Client: The target is a DUF1048 domain-containing protein from Weissella: MNLMNTFTKQLNEKKEYRAMVKRAEKLPADYFHAFKAIQSYAFTMGTIDWHLFDDVIDLLELGAAEQKPVKMIVGDDVAAFVDELIGEDRYDWQAKYRQRLNDYFKNR

The starting minibinder is: SKKERREAVERLWEDVDQLDEDEFDRLEDLWERAVELAYEISDDDDYDDDDADMRFDLFQILRDLRRLIRAAERARRQ

Folding the sequences together gives this model.
Amino acid sequence: MNLMNTFTKQLNEKKEYRAMVKRAEKLPADYFHAFKAIQSYAFTMGTIDWHLFDDVIDLLELGAAEQKPVKMIVGDDVAAFVDELIGEDRYDWQAKYRQRLNDYFKNR
Amino acid sequence: SKKERREAVERLWEDVDQLDEDEFDRLEDLWERAVELAYEISDDDDYDDDDADMRFDLFQILRDLRRLIRAAERARRQ
Repeated sequence: MNLMNTFTKQLNEKKEYRAMVKRAEKLPADYFHAFKAIQSYAFTMGTIDWHLFDDVIDLLELGAAEQKPVKMIVGDDVAAFVDELIGEDRYDWQAKYRQRLNDYFKNR
Repeated sequence: SKKERREAVERLWEDVDQLDEDEFDRLEDLWERAVELAYEISDDDDYDDDDADMRFDLFQILRDLRRLIRAAERARRQ
């Protein structure tokens, strides 16, 4: 992969990400705060597809238009809601650390 | 401070660019450091353009690290 293609790809992704953030900033305050919290959680779960945040914004926009409280949109277990959106893209660090410990003793 | 956090993000980019396939343990350490920075940035009540840029840079670092970690895991299974 040459340097010019990498640079162009990164610039295009940054423009898309900024557009997504600008869209989220138009949400009413409670909904935007929920978006920020969801984004932070998704970072810690290692998602590589930030486009799922467009789906989150879709749901928050619809709920805001219907004056539905944020809790009714994302449910009581917000982490479970986000885990379902991430799906197989989730990276479980705890499972990895547990496996490394077990492997250490297997190999002596 | 915001300046210290930006410098930490830039350092992570430099460290990723210098890795090879055999440095799997360093990959996981860099991932943990990137996650810690993401939490620190998330605690900021001010969500301005500079914070958005830092979040994007961290997202790209995490994505690159995850791809490297998965490639290393596949190589070790063979």

Consultant: Nothing here is measured; all structures and effects on binding are model predictions.

Client: The first candidate changes W to H at position 31, where the binder's second helix rests against target G46 and W93. I'm curious whether it holds the target more firmly than the starting design, our template.

Consultant: No, less firmly, the model predicts, and it finds no reliable binding position. Histidine is smaller and more polar, so it probably covers that patch poorly.

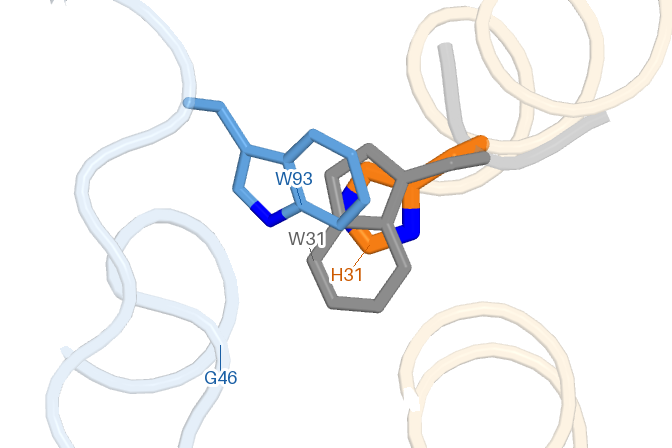
W to H at position 31 beside target G46 and W93, with the old side chain gray, the new one orange and target residues blue. Throughout, dashed lines are the polar contacts of just the one model drawn; the description keeps to bonds found in a majority of the models.

Client: Binder Y47, in a loop, lies against target V21, F32 and K36 and hydrogen-bonds to Q39. Can Y to A at position 47 out-bind the template?

Consultant: No, it is predicted to tie, so the template stays. Alanine makes no lasting contact, and binder S42 loses its hydrogen bond to target S40. A new salt bridge from binder D45 to target K36 may compensate.

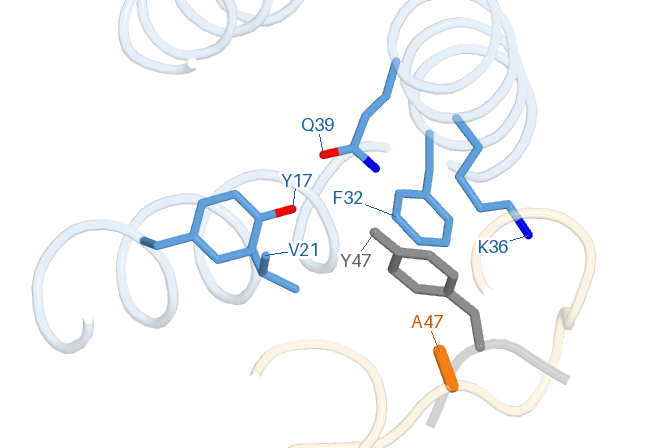
Y to A at position 47, with target V21, F32, K36 and Q39.

Client: Binder A38, in the second helix, sits against target F43. Is binding better after A to I at position 38, or not?

Consultant: Not. It's predicted to be worse, with no dependable placement. The branched side chain likely needs more room than F43 leaves.

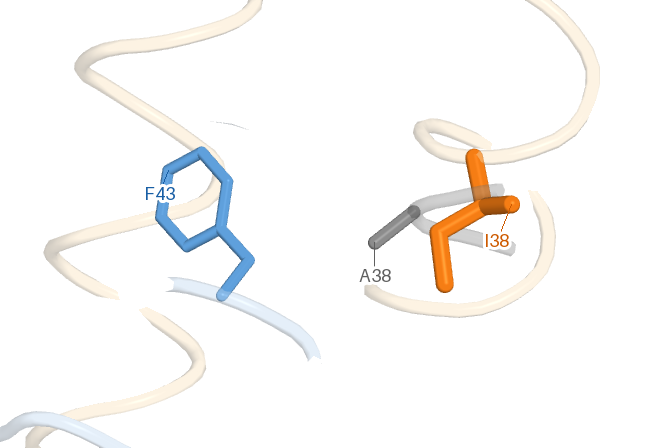
I replacing A at position 38, overlaid on the template's pose near target F43.

Client: Binder E73, late in the third helix, forms a salt bridge with target K96. Following E to I at position 73, how does the binder compare?

Consultant: It binds comparably in the model, and we keep the template. Isoleucine has no stable contact, while binder A52 gains target V21 and binder L62 gains target I48. That salt bridge seems dispensable.

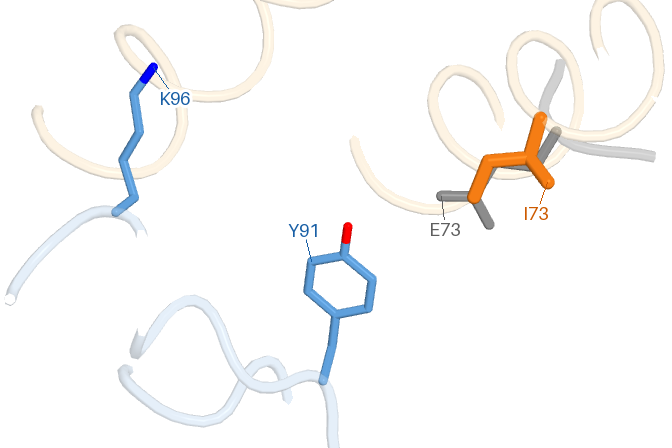
E to I at position 73, with target Y91 and K96.

Client: Binder I69, in the same helix, leans on target Y91. Claim: I to T at position 69 makes a better binder. Agree or disagree?

Consultant: Disagree; predicted binding is worse, and the complex becomes uncertain. Threonine probably offers too little nonpolar surface to the aromatic ring.

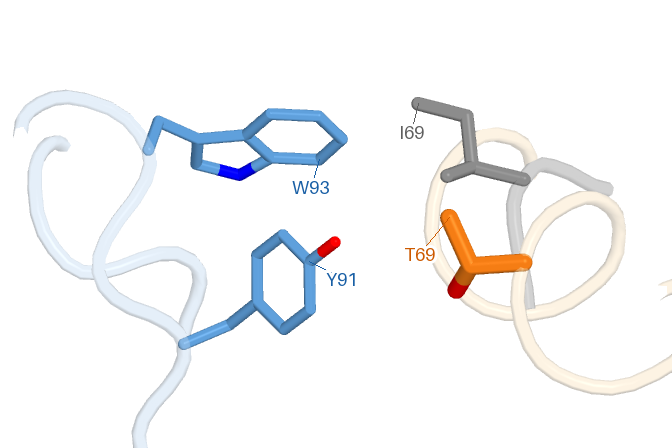
I to T at position 69, with target Y91 and W93.

Client: Binder L62, also in the third helix, touches target F43. I'd like to know whether L to A at position 62 leaves the target more firmly bound.

Consultant: Yes, far more firmly by prediction, and this becomes the template. Alanine still touches F43, and binder W31 and A34 now reach it too. Binder D44 gains a backbone hydrogen bond to target K36, though binder R66 loses one to target D89's backbone. Trimming leucine plausibly lets both helices settle around F43.

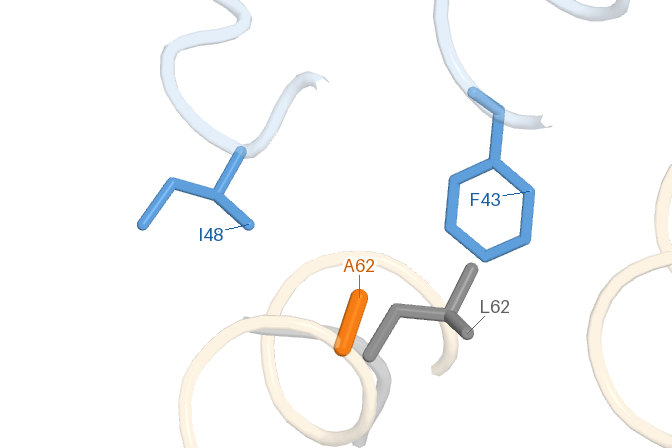
L to A at position 62, with target F43 and I48.

Client: Binder W31 now contacts target F43, T44, G46 and W93. Can W to F at position 31 beat the new template?

Consultant: No, it is predicted to fall far short, with no convincing fit. As histidine also loses, a single ring seems too small to span this patch.

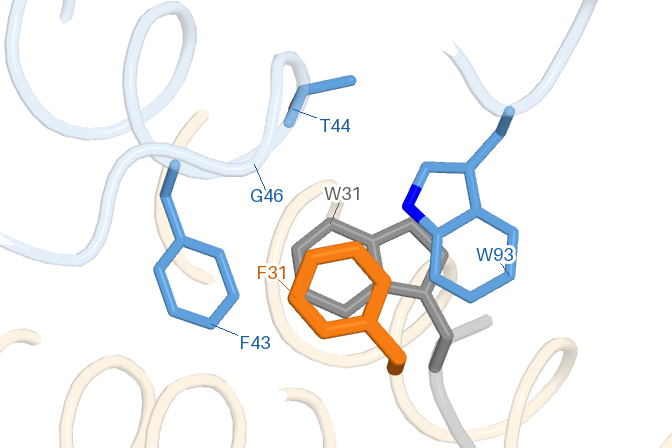
F replacing W at position 31, overlaid on the template's pose near target F43, T44, G46 and W93.

Client: Binder L58, in the third helix, also meets target F43. Does L to I at position 58 improve binding, or not?

Consultant: Not. Computed binding is worse. Isoleucine keeps F43 and binder D53 gains target K14, but binder W31 loses F43. Branching nearer the backbone may disturb the packing around that ring.

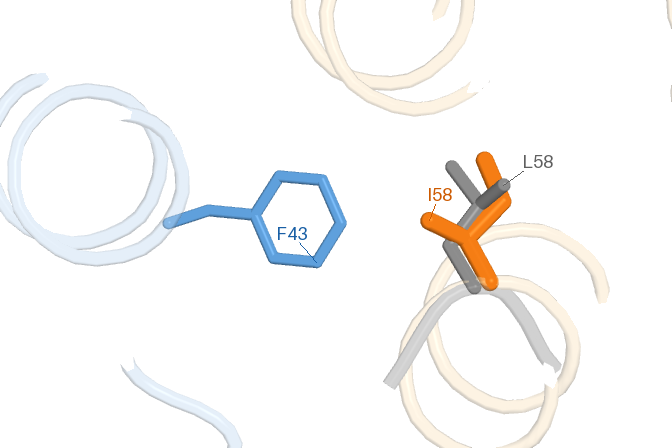
L to I at position 58, with target F43.

Client: Binder D53, early in that helix, forms a salt bridge with target R18. How does D to N at position 53 compare with the template?

Consultant: It is expected to bind far worse, and the model cannot place it confidently. Asparagine is similar in size but neutral, which suggests the negative charge matters opposite R18.

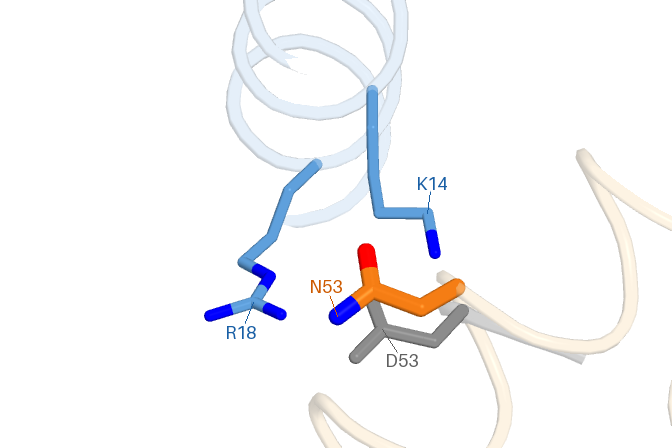
N replacing D at position 53, overlaid on the template's pose near target K14 and R18.

Client: Back to binder L58, against target F43. Claim: L to H at position 58 gives a better binder. Do you agree?

Consultant: I disagree; the prediction is far worse, without a trustworthy arrangement. A flat, polar ring probably substitutes badly for leucine's nonpolar shape.

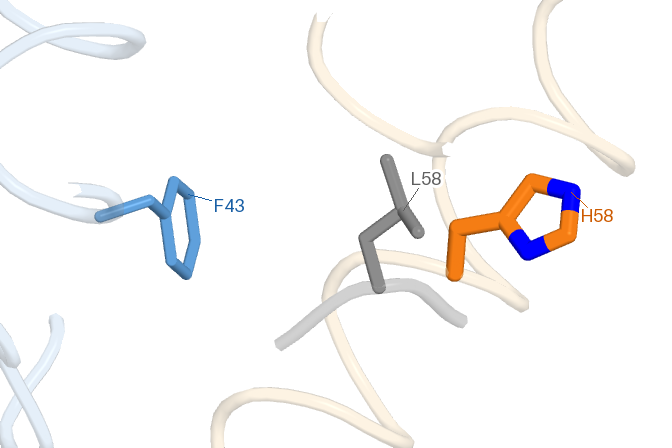
L to H at position 58, with target F43.

Client: Binder Y39, in the second helix, rests on target S40 and hydrogen-bonds to T44. I wonder whether Y to L at position 39 gives a firmer hold.

Consultant: No, a weaker one, by prediction. Leucine keeps S40 but cannot hydrogen-bond to T44. The binder shifts, its W31 and A34 leave target F43, and its K2 nears the like-charged target K14, although its D25 pairs with target K96. A ring bearing a hydrogen-bond donor may help hold this helix in place.

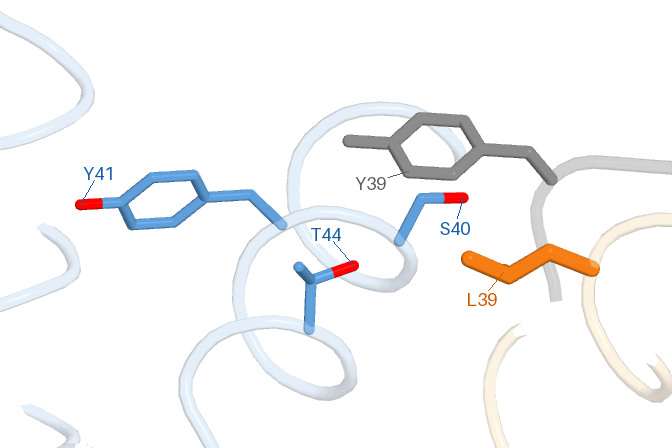
Y to L at position 39, with target S40, Y41 and T44.

Client: Can L to A at position 58, again at the binder's contact with target F43, out-bind the template?

Consultant: No, it falls far short in the model. Alanine makes no consistent contact, and the binder moves, taking its W31 and A34 off F43 while its W31 and E28 pick up target Y91. With isoleucine and histidine also losing, leucine's particular size and shape appear to matter.

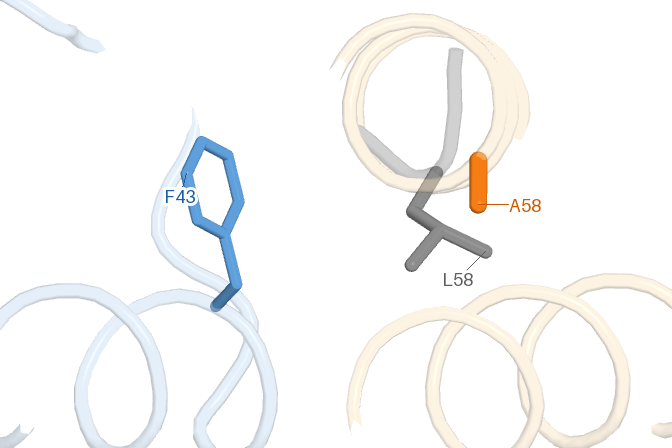
L to A at position 58, with target F43.

Client: Is binding better after Y to W at position 39, where the binder's tyrosine touches target S40 and hydrogen-bonds to T44?

Consultant: Better, yes, as predicted, so the change joins the template. Tryptophan keeps both interactions and adds target A37 and Y41. Binder E28 trades its salt bridge with target R100 for one with K96, and binder W31 loses target F43. The broader ring likely covers more surface while supplying the donor that leucine lacks.

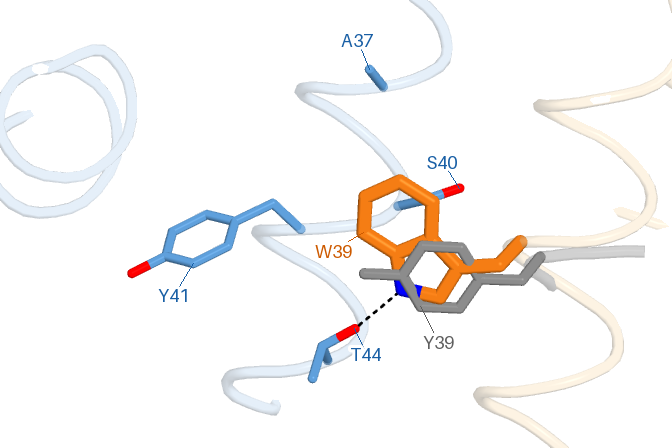
Y to W at position 39, with target A37, S40, Y41 and T44.

Client: Binder D44, in the loop, hydrogen-bonds through its backbone to target K36. Following D to N at position 44, how does binding compare?

Consultant: It is predicted to be far worse, with no settled position on the target. The contacts don't explain this, since asparagine has the same backbone. Perhaps the charge attracts K36 or steadies the loop.

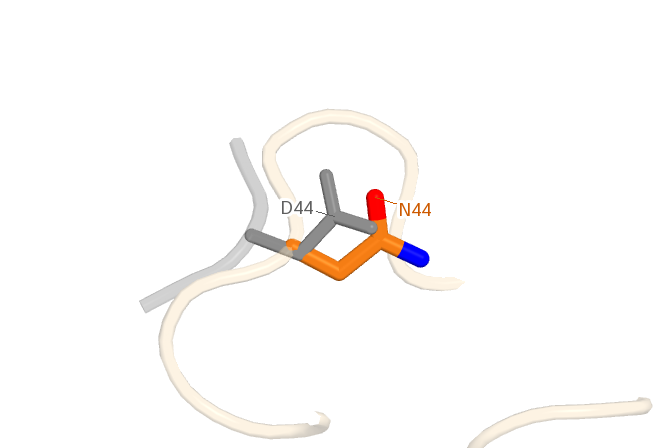
D to N at position 44, with no target residue close enough to be drawn.

Client: Binder F59, in the third helix, sits among target Y17, Q39, F43, I48, W50 and F53. Claim: F to Y at position 59 improves the binder. Agree or disagree?

Consultant: Agree, it binds better in the prediction and becomes the template. Tyrosine keeps those contacts except F53 and adds a hydrogen bond to Q39. Its hydroxyl apparently finds a polar partner in a largely nonpolar pocket.

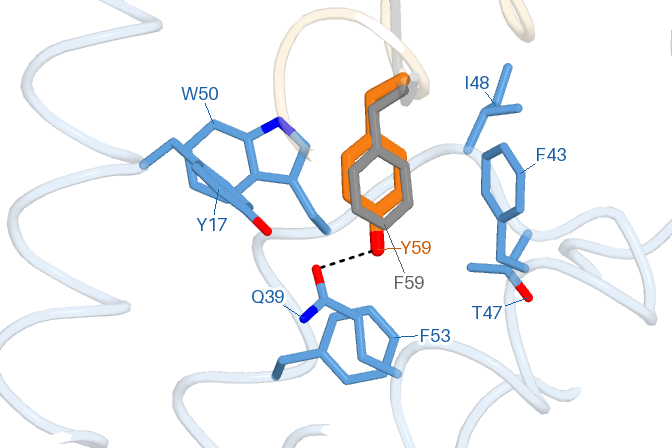
F to Y at position 59, with target Y17, Q39, F43, I48, W50 and F53.

Client: Binder A52, near the start of that helix, touches target V21. I'm curious whether A to I at position 52 tightens the hold.

Consultant: No, the modelled hold is just as firm, and the template stands. Isoleucine adds target Y17, R18 and K22, but binder W39 loses target A37, binder Y47 loses target V21, and binder S42 loses a hydrogen bond to target K36's backbone. Gains and losses may cancel.

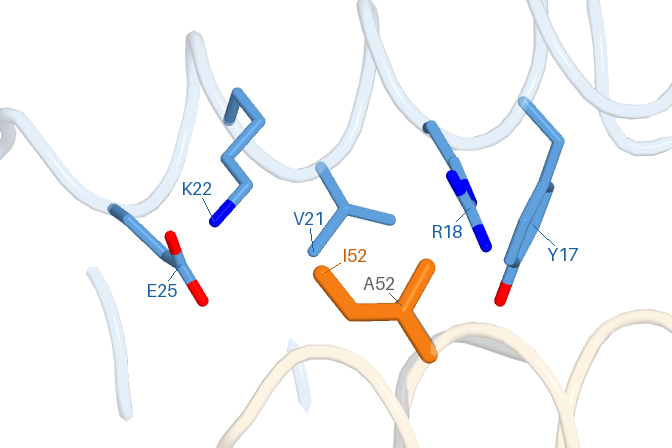
A to I at position 52, with target Y17, R18, V21 and K22.

Client: In this template, binder W31 lies against target G46 and W93. Can W to H at position 31 come out ahead here?

Consultant: No, it is predicted to fall far short, and its placement is again uncertain. The need for tryptophan's large ring seems to persist despite the changes elsewhere.

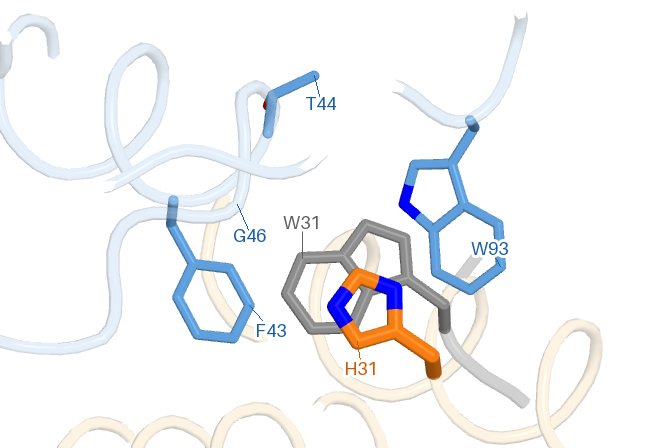
H replacing W at position 31, overlaid on the template's pose near target F43, T44, G46 and W93.

Client: Binder R70, late in the third helix, only grazes target Y91. Is binding better after R to K at position 70, or not?

Consultant: Not better; the prediction is about unchanged, so we leave it out. Lysine has no persistent contact, while binder E32 gains a hydrogen bond to target Y97. Keeping the charge at such a marginal site probably disturbs little.

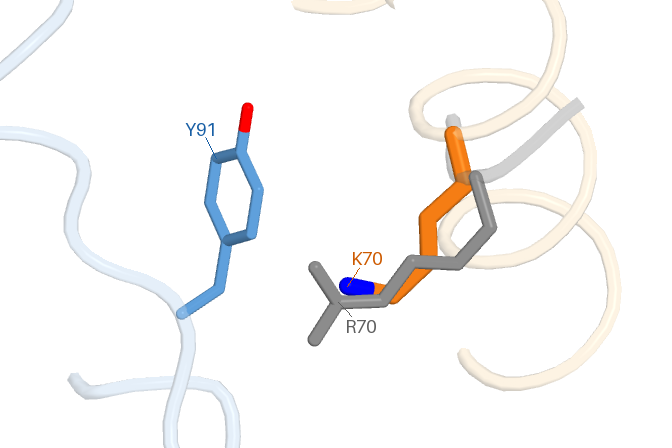
R to K at position 70, with target Y91.

Client: Binder L27, in the second helix, has no regular contact with the target. Following L to V at position 27, how does it compare?

Consultant: Predicted binding is comparable, and the template stays. Valine makes no regular contact either, which likely explains the tie, though binder R63 gains a hydrogen bond to target I48's backbone.

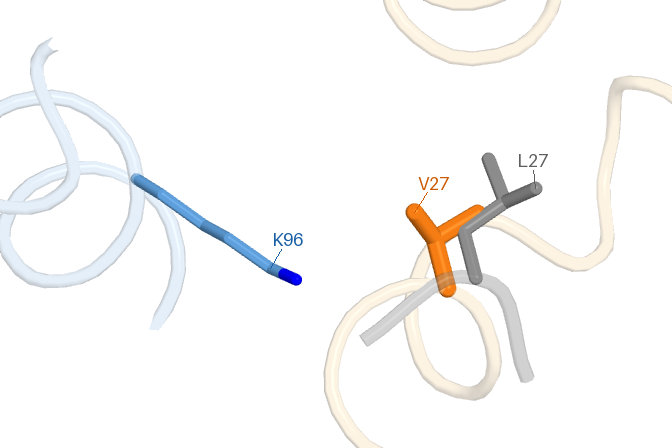
L to V at position 27, with target K96.

Client: Which design is best overall?

Consultant: The one carrying L to A at position 62, Y to W at position 39 and F to Y at position 59. It is predicted to bind far better than the start, with a confidently modelled interface: SKKERREAVERLWEDVDQLDEDEFDRLEDLWERAVELAWEISDDDDYDDDDADMRFDLYQIARDLRRLIRAAERARRQ

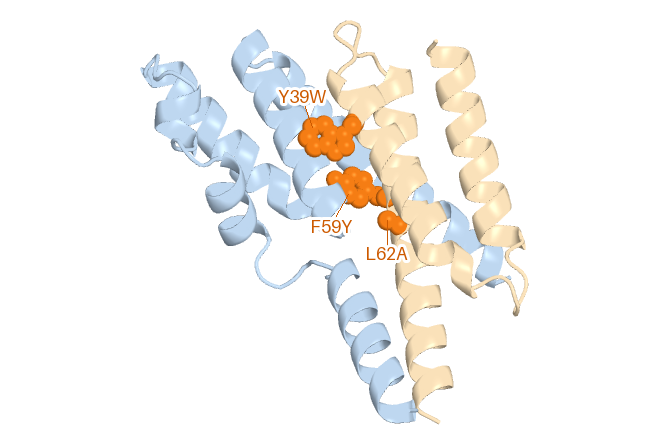
The final complex, with the target pale blue, the binder pale orange and side chains differing from the start as orange spheres.

Client: What does this target want from a binder?

Consultant: The predictions favor a close nonpolar fit around target F43, with small alanines at binder positions 38 and 62 and leucine at 58. Around that center they favor large aromatics: binder W31 against target G46 and W93, binder W39 along target A37, S40 and Y41 with a hydrogen bond to T44, and binder Y59 in the neighboring pocket with a hydrogen bond to target Q39. They also favor nonpolar I69 on the binder against target Y91, and aspartates at binder positions 53 and 44, near target R18 and K36 respectively.

Binder positions 27, 47, 52, 70 and 73 tolerate the changes tried, so more contacts alone do not promise better predicted binding. The things to avoid are crowding target F43 from binder position 38 or 62, replacing the leucine at 58, shrinking the rings at 31 or 39, making 69 polar, and neutralizing either aspartate.